# Designing a nanobody against Cerebratulus lacteus neural hemoglobin

The target is neural hemoglobin from Cerebratulus lacteus: VNWAAVVDDFYQELFKAHPEYQNKFGFKGVALGSLKGNAAYKTQAGKTVDYINAAIGGSADAAGLASRHKGRNVGSAEFHNAKACLAKACSAHGAPDLGHAIDDILSHL

The starting nanobody, numbered sequentially like the target, is: EVQLLESGGGEVQPGGSLRLSCAASGFTFSSSTMSWYRQAPGKQREWVSIIYIDGKTHYAESVKGRFTISRDNAKNTLYLQMSSLRAEDTAVYYCARYEFITTGGSSTITEYWGQGTLVTVKP

A model of the two together, with the target as the first chain:
Amino acid sequence: VNWAAVVDDFYQELFKAHPEYQNKFGFKGVALGSLKGNAAYKTQAGKTVDYINAAIGGSADAAGLASRHKGRNVGSAEFHNAKACLAKACSAHGAPDLGHAIDDILSHL
Amino acid sequence: EVQLLESGGGEVQPGGSLRLSCAASGFTFSSSTMSWYRQAPGKQREWVSIIYIDGKTHYAESVKGRFTISRDNAKNTLYLQMSSLRAEDTAVYYCARYEFITTGGSSTITEYWGQGTLVTVKP
């Protein structure tokens, strides 16, 4: 599975469905078609890939991720909406459904 | 050298059962997250089920309640028990191993694949 490609599709789905969520990242106002070239986006996408890899490897820190997102005013509603977008991206790539990993994050919110 | 060898495929009637096995070698089996994938003719390969190092399991919605993934760490073997088989389950089934590596603060997963075993559910 090309997790970088899955994550790119995930963010495209997320910001298409919830344009206001892009304001919560360091690439506010960047057009969706320009995200892949944006330095702040590349950093965020890399962190998302790292978390996915850790989740598959059995070592992801769901509580830590939840805590850091609470500090940025990102909570249960945002993760529920992200879950659907991630499931769609995973399905498009024949990748494992990561909904269980999102549920683990939600359990700490 | 990582080796994954699937077996147990064959022809089966609708509603039937099969148990697939994946003999693993060349890595620490008990420390690896493992999955089953499948690929039907003319379709992309799709994930079927995953078993984590701690024994937790998760399933694609299309197989939930019909398939059971399990592992035997003493025998270095991954299993997929398939029940209530349907024509849409016809595919080559692949065993997959995830190798998790952390380097310089970044994490990567490398995927290793077996050669597959064919399951045919008769119409």

All structures and changes in binding described here are a computational model's predictions rather than experimental observations.

## CDR2 and CDR3 along the target's Asp50 to Gly57 helix

What happens when the starting nanobody receives Tyr52Phe, Phe100Ala and Thr108Asn together?

The combination is predicted to impair binding, so the starting design remains the template, the best design so far on which each round builds. In CDR2, Phe52 lies against target Ile56 and His100 as tyrosine did. In CDR3, Phe100 covers target Asn53, Ala54 and Gly57, whereas alanine reaches only Asn53, and residue 108 just grazes Asn53 in either form.

New contacts with target Pro96, Gly57 and Asp50 appear elsewhere. Lost coverage of the helix may outweigh them, but the three substitutions cannot be judged separately.

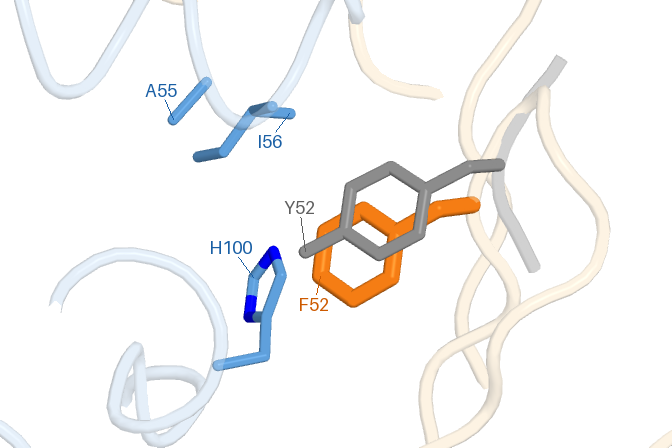
Tyr52Phe is shown near target Ala55, Ile56 and His100, with the old side chain gray, the new one orange and target residues blue. Throughout, dashed lines are the polar contacts of just the one model drawn; the discussion ignores those that don't recur across predictions.

How does the nanobody respond to Thr102Pro in CDR3?

Predicted affinity is about the same, and the template stays. Neither residue holds a steady contact with the target. Proline restricts the backbone, and contacts elsewhere shift: binder Phe100 leaves target Gly57, while new interactions form with target Gly58, His100 and Asp50, to no clear net effect.

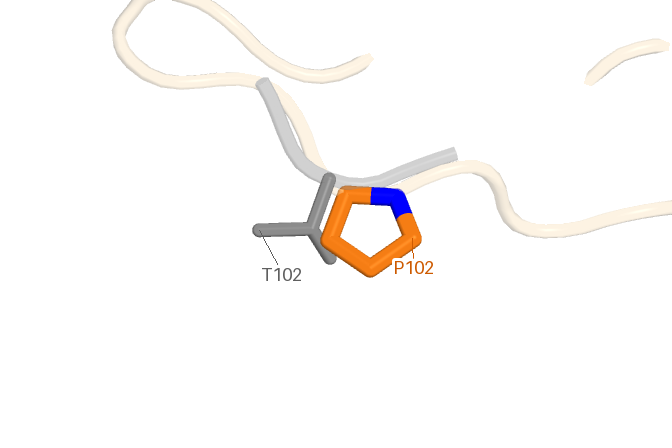
Thr102Pro is shown with no target residue close enough to draw.

What does Ser107Asn, which exchanges a CDR3 hydroxyl for a longer amide, do to binding?

It is predicted to improve binding greatly, and this design becomes the template. Ser107 uses its backbone to hydrogen bond with target Asn53. Asn107 keeps that bond, adds a backbone bond to target Asp50, and rests against Asp50 while hydrogen bonding to its backbone and side chain. Binder Tyr52 also gains a hydrogen bond to target His100.

An amide can both donate and accept hydrogen bonds, which plausibly helps fasten the loop to this polar stretch of helix.

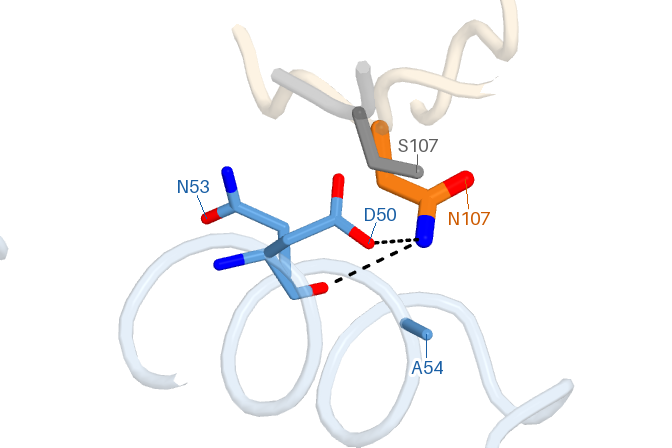
Ser107Asn is shown beside target Asp50, Asn53 and Ala54.

What if Asn107Ser restores the serine, accompanied by Phe100Val and Thr108Ile?

The result is about level by the score, and the template keeps Asn107. Serine gives up the bonds to target Asp50 but retains the backbone bond to Asn53 and now sits against Asn53 and Ala54. Val100 keeps target Asn53 and Gly57 while losing Ala54 and Ser59, and Ile108 remains at the margin.

Given the previous round, a loss would be expected. The accompanying substitutions may compensate, though the contacts do not clearly show how.

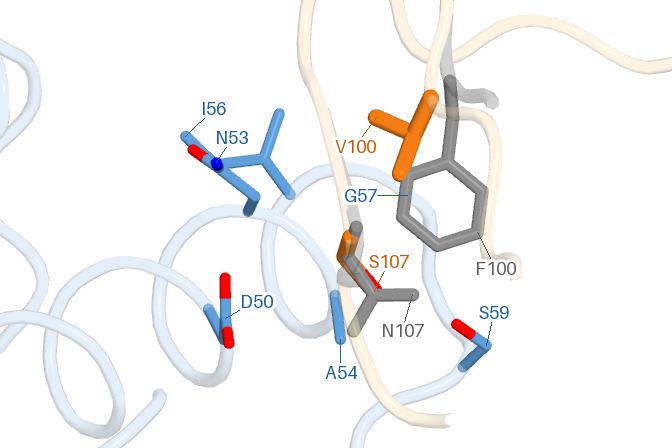
Asn107Ser and Phe100Val are shown with target Asp50, Asn53, Ala54, Ile56, Gly57 and Ser59.

## The base of CDR3, facing target Ile56 and Val1

How does a polar side chain fare at binder position 109, with Ile109Asn?

Predicted binding is essentially unchanged, and the substitution is not kept. Isoleucine lies against target Asn53 and Ile56. Asparagine, similar in size, still meets Ile56 and hydrogen bonds to the backbone and side chain of Asn53.

Elsewhere, binder His58 gains a bond to target Asp97, Trp47 loses touch with Asp97, and Asn107 loses its bond to the target's Asp50 side chain. The gains and losses may cancel.

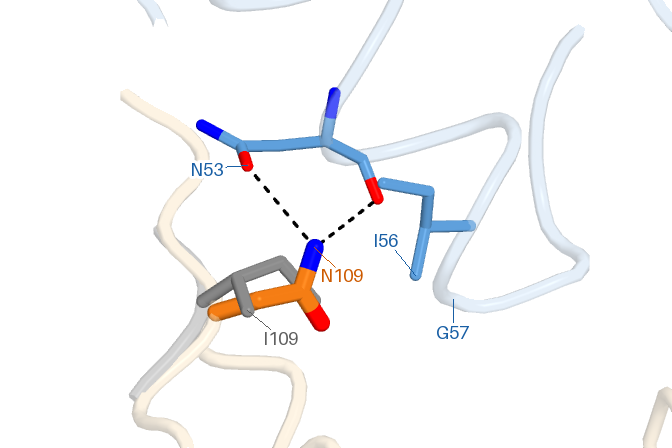
Ile109Asn is shown with target Asn53, Ile56 and Gly57.

What follows from Tyr98Leu, which replaces an aromatic ring with a branched side chain?

Predicted affinity is far lower, so the template retains tyrosine. Tyr98 rests on target Ile56, as do binder Thr33, Tyr52 and Ile109. With leucine, the nanobody cannot be placed reliably on the target, leaving no new contacts to compare. The ring probably supplies reach and a broad surface around Ile56, although it could also support the shape of CDR3.

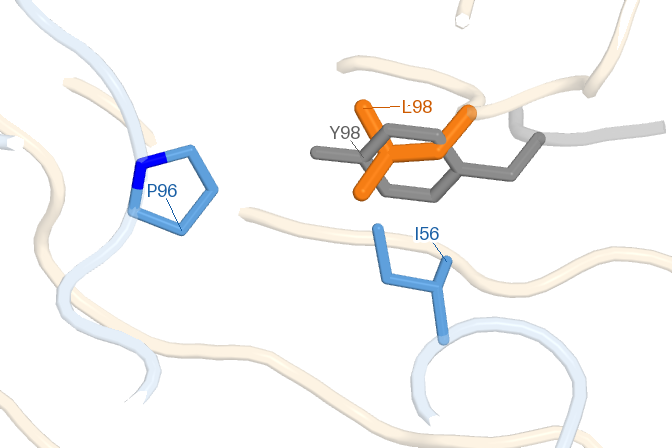
Tyr98Leu is shown near target Ile56 and Pro96.

What is the effect of removing a binder charge with Glu111Leu?

The variant is predicted to bind much more weakly and is set aside. Glu111 hydrogen bonds to the backbone of target Val1, which a leucine side chain cannot do, and the variant yields no trustworthy bound arrangement. A reasonable inference is that the carboxylate anchors this edge of the interface at the start of the target chain.

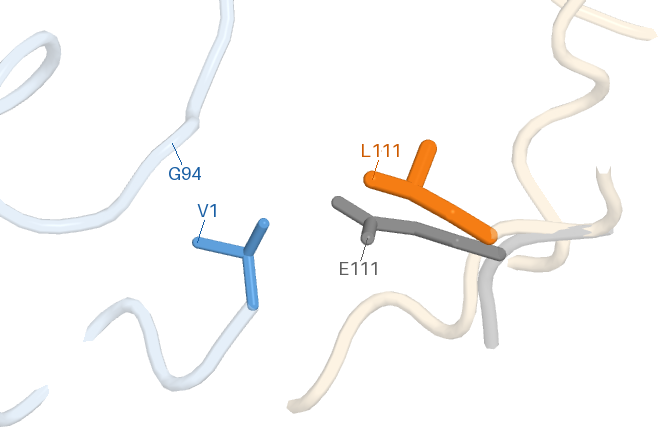
Glu111Leu is shown with target Val1 and Gly94, the old binder being overlaid on the new pose.

## CDR3 around target Asp50 and Asn53

Does Ser106His, next to binder Asn107, alter binding?

Predicted affinity hardly moves, and the template is unchanged. Serine only brushes target Asp50, whereas histidine hydrogen bonds to it. Meanwhile Asn107 loses its own bond to that side chain, so the aspartate appears simply to change partners.

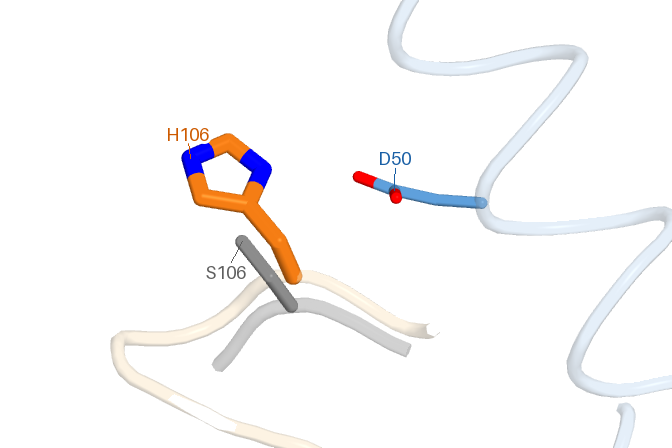
Ser106His is shown beside target Asp50.

What comes of adding a side chain one position earlier, with Gly105His?

The design is comparable by the score and is not carried forward. Like glycine, histidine makes only glancing contact with target Asp50. Binder Tyr52 picks up target Gly58 while Trp47 loses Asp97. Position 105 seems to have room for a ring but little for it to grip.

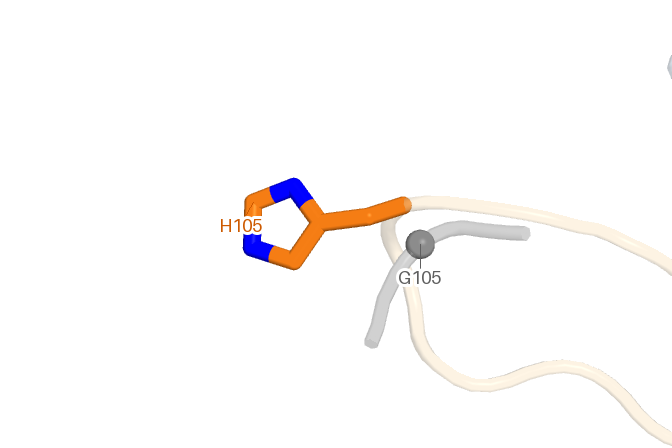
Gly105His is shown without target residues, none being near enough to draw.

How does Ile109Arg, which introduces a long, positively charged side chain, compare with the template?

It is far inferior by the score, and isoleucine stays. Ile109 fits against target Asn53 and Ile56, but with arginine no dependable complex emerges. Since asparagine is tolerated here, polarity alone is an unlikely cause. Arginine's length or charge more probably conflicts with the site.

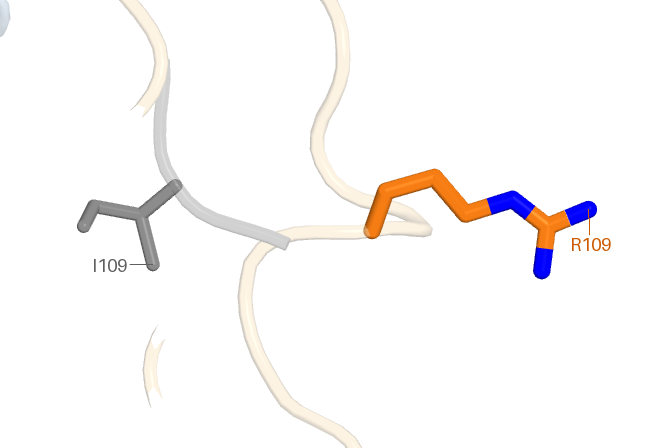
Ile109Arg is shown with the old binder overlaid on the new pose and no target residue close enough to draw.

What does a larger ring at binder position 105 do, with Gly105Tyr?

Predicted binding stays about the same, so the template keeps glycine. Tyrosine likewise scarcely reaches target Asp50. Farther away, the binder's Gln44, Lys56 and His58 gain interactions with target Ser91, His100 and Asp97, respectively. Binder Tyr52 lets go of His100, and Asn107 loses its bond to the Asp50 side chain. Contacts are redistributed without evident benefit.

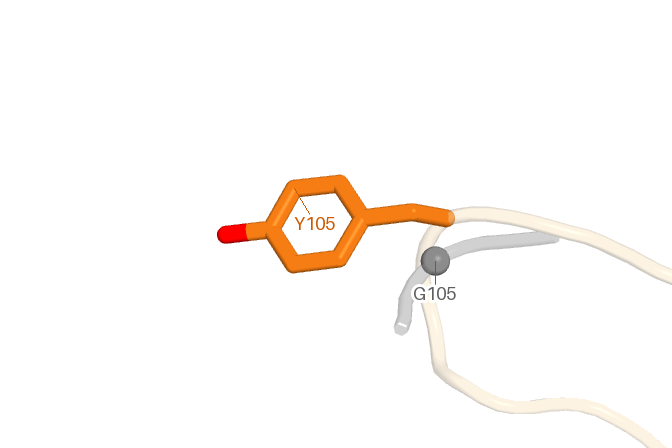
Gly105Tyr is shown with no target residue within drawing range.

How does Ile109Leu, which only moves the side chain's branch point, affect the design?

It is predicted to improve binding slightly and enters the template. Leucine meets the same target residues as isoleucine, Asn53 and Ile56, so the contacts do not explain the gain. Its shape may fit the helix surface a little more comfortably.

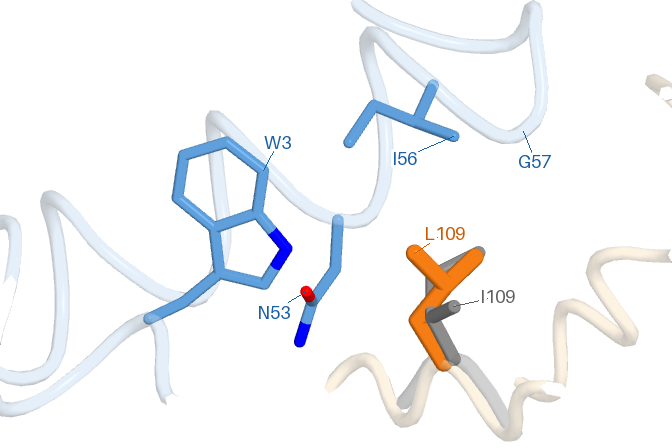
Ile109Leu is shown among target Trp3, Asn53, Ile56 and Gly57.

## The loops bordering the target helix

What happens when Ile53Lys in CDR2 is combined with Phe100Val and Gly105Tyr in CDR3?

Predicted affinity is slightly higher, and all three substitutions join the template. Binder residue 53 only skims target Gly57 before and after, as residue 105 does target Asp50. Val100 keeps target Asn53 and Gly57 but gives up Ala54 and Ser59, while binder Asn107 now settles against Ala54.

The smaller valine may let the loop sit differently. However, Gly105Tyr alone is neutral on an earlier template and the other two are never isolated, so none can take the credit.

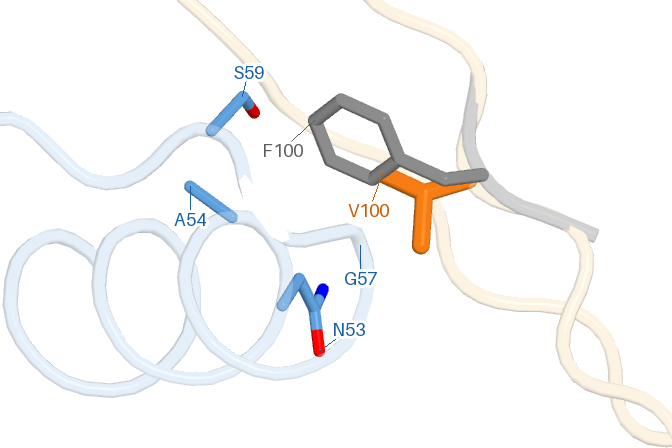
Phe100Val is shown with target Asn53, Ala54, Gly57 and Ser59.

What does Asn107Thr do in this setting?

Predicted binding is about equal, and asparagine is retained. Threonine preserves the bonds from its own backbone to target Asp50 and Asn53. It lacks the amide's bond to the Asp50 backbone but lies against Asp50, Asn53 and Ala54, while binder Val100 loses Asn53. This suggests that seating a compact polar residue on the helix matters more than the amide itself.

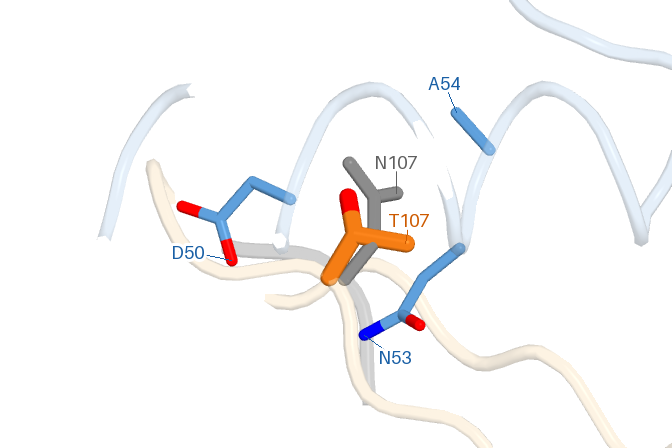
Asn107Thr is shown beside target Asp50, Asn53 and Ala54.

How does removing a CDR1 side chain with Ser31Gly play out?

The variant is roughly tied with the template by the score and is not adopted. Neither serine nor glycine has a lasting target contact, so there is presumably little to lose. Binder Asn107 gains some packing against target Asn53 without noticeable effect.

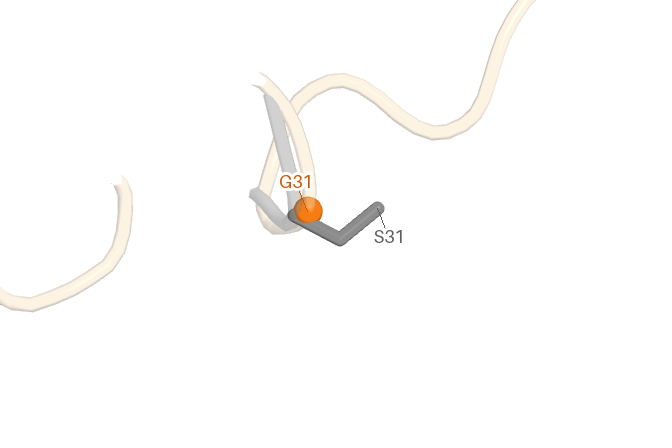
Ser31Gly is shown with no target residue near enough to include.

What results from placing a bulky indole in CDR3 with Ser106Trp?

Predicted affinity is little changed, and the template stands. Despite its size, tryptophan only grazes target Asp50, as serine does. Binder Tyr37 loses contact with target Val1, and Asn107 loses its bond to the Asp50 backbone. The added bulk seems to remain largely outside the interface.

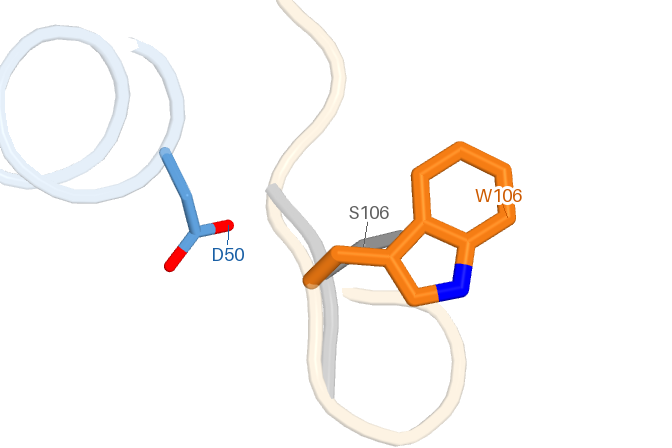
Ser106Trp is shown near target Asp50.

## The interface as a whole

The best design carries Ile53Lys, Phe100Val, Gly105Tyr, Ser107Asn and Ile109Leu, and is predicted to bind far more tightly than the starting nanobody, with a confidently modelled interface.

Its sequence is: EVQLLESGGGEVQPGGSLRLSCAASGFTFSSSTMSWYRQAPGKQREWVSIIYKDGKTHYAESVKGRFTISRDNAKNTLYLQMSSLRAEDTAVYYCARYEVITTGYSNTLTEYWGQGTLVTVKP

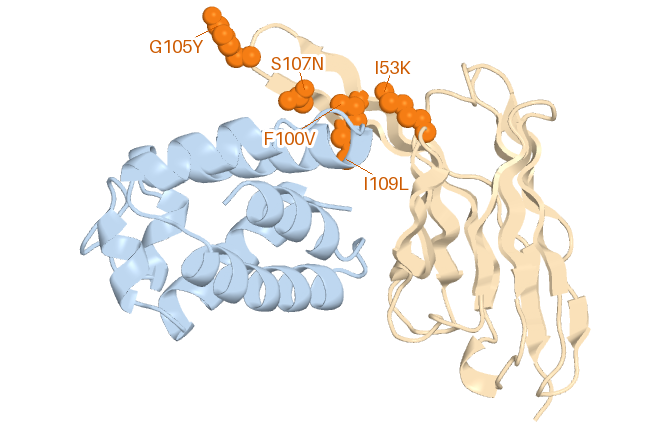
The whole final complex is shown with the target pale blue, the binder pale orange and the side chains that differ from the start as orange spheres.

The predictions favor a compact polar residue at binder position 107, asparagine or threonine, with its backbone bonded to target Asp50 and Asn53. Around target Ile56 they favor aromatic Tyr98 and a medium-sized, uncharged residue at 109, with leucine slightly ahead. Glu111 holds the backbone of target Val1, and either valine or phenylalanine at 100 covers target Asn53 and Gly57.

The rest of the modelled interface is not tested by isolated substitutions. Binder Thr33 and Tyr52 meet target Ile56, and Tyr52 and His58 meet target His100. Framework residues Tyr37, Gln44 and Trp47 engage the target from Ala92 to Asp97.

The predictions argue against leucine at 98 or 111 and arginine at 109, and less certainly against alanine at 100. Single substitutions at the peripheral binder positions 31, 102, 105 and 106 offer little, as does a new hydrogen bond that merely displaces another.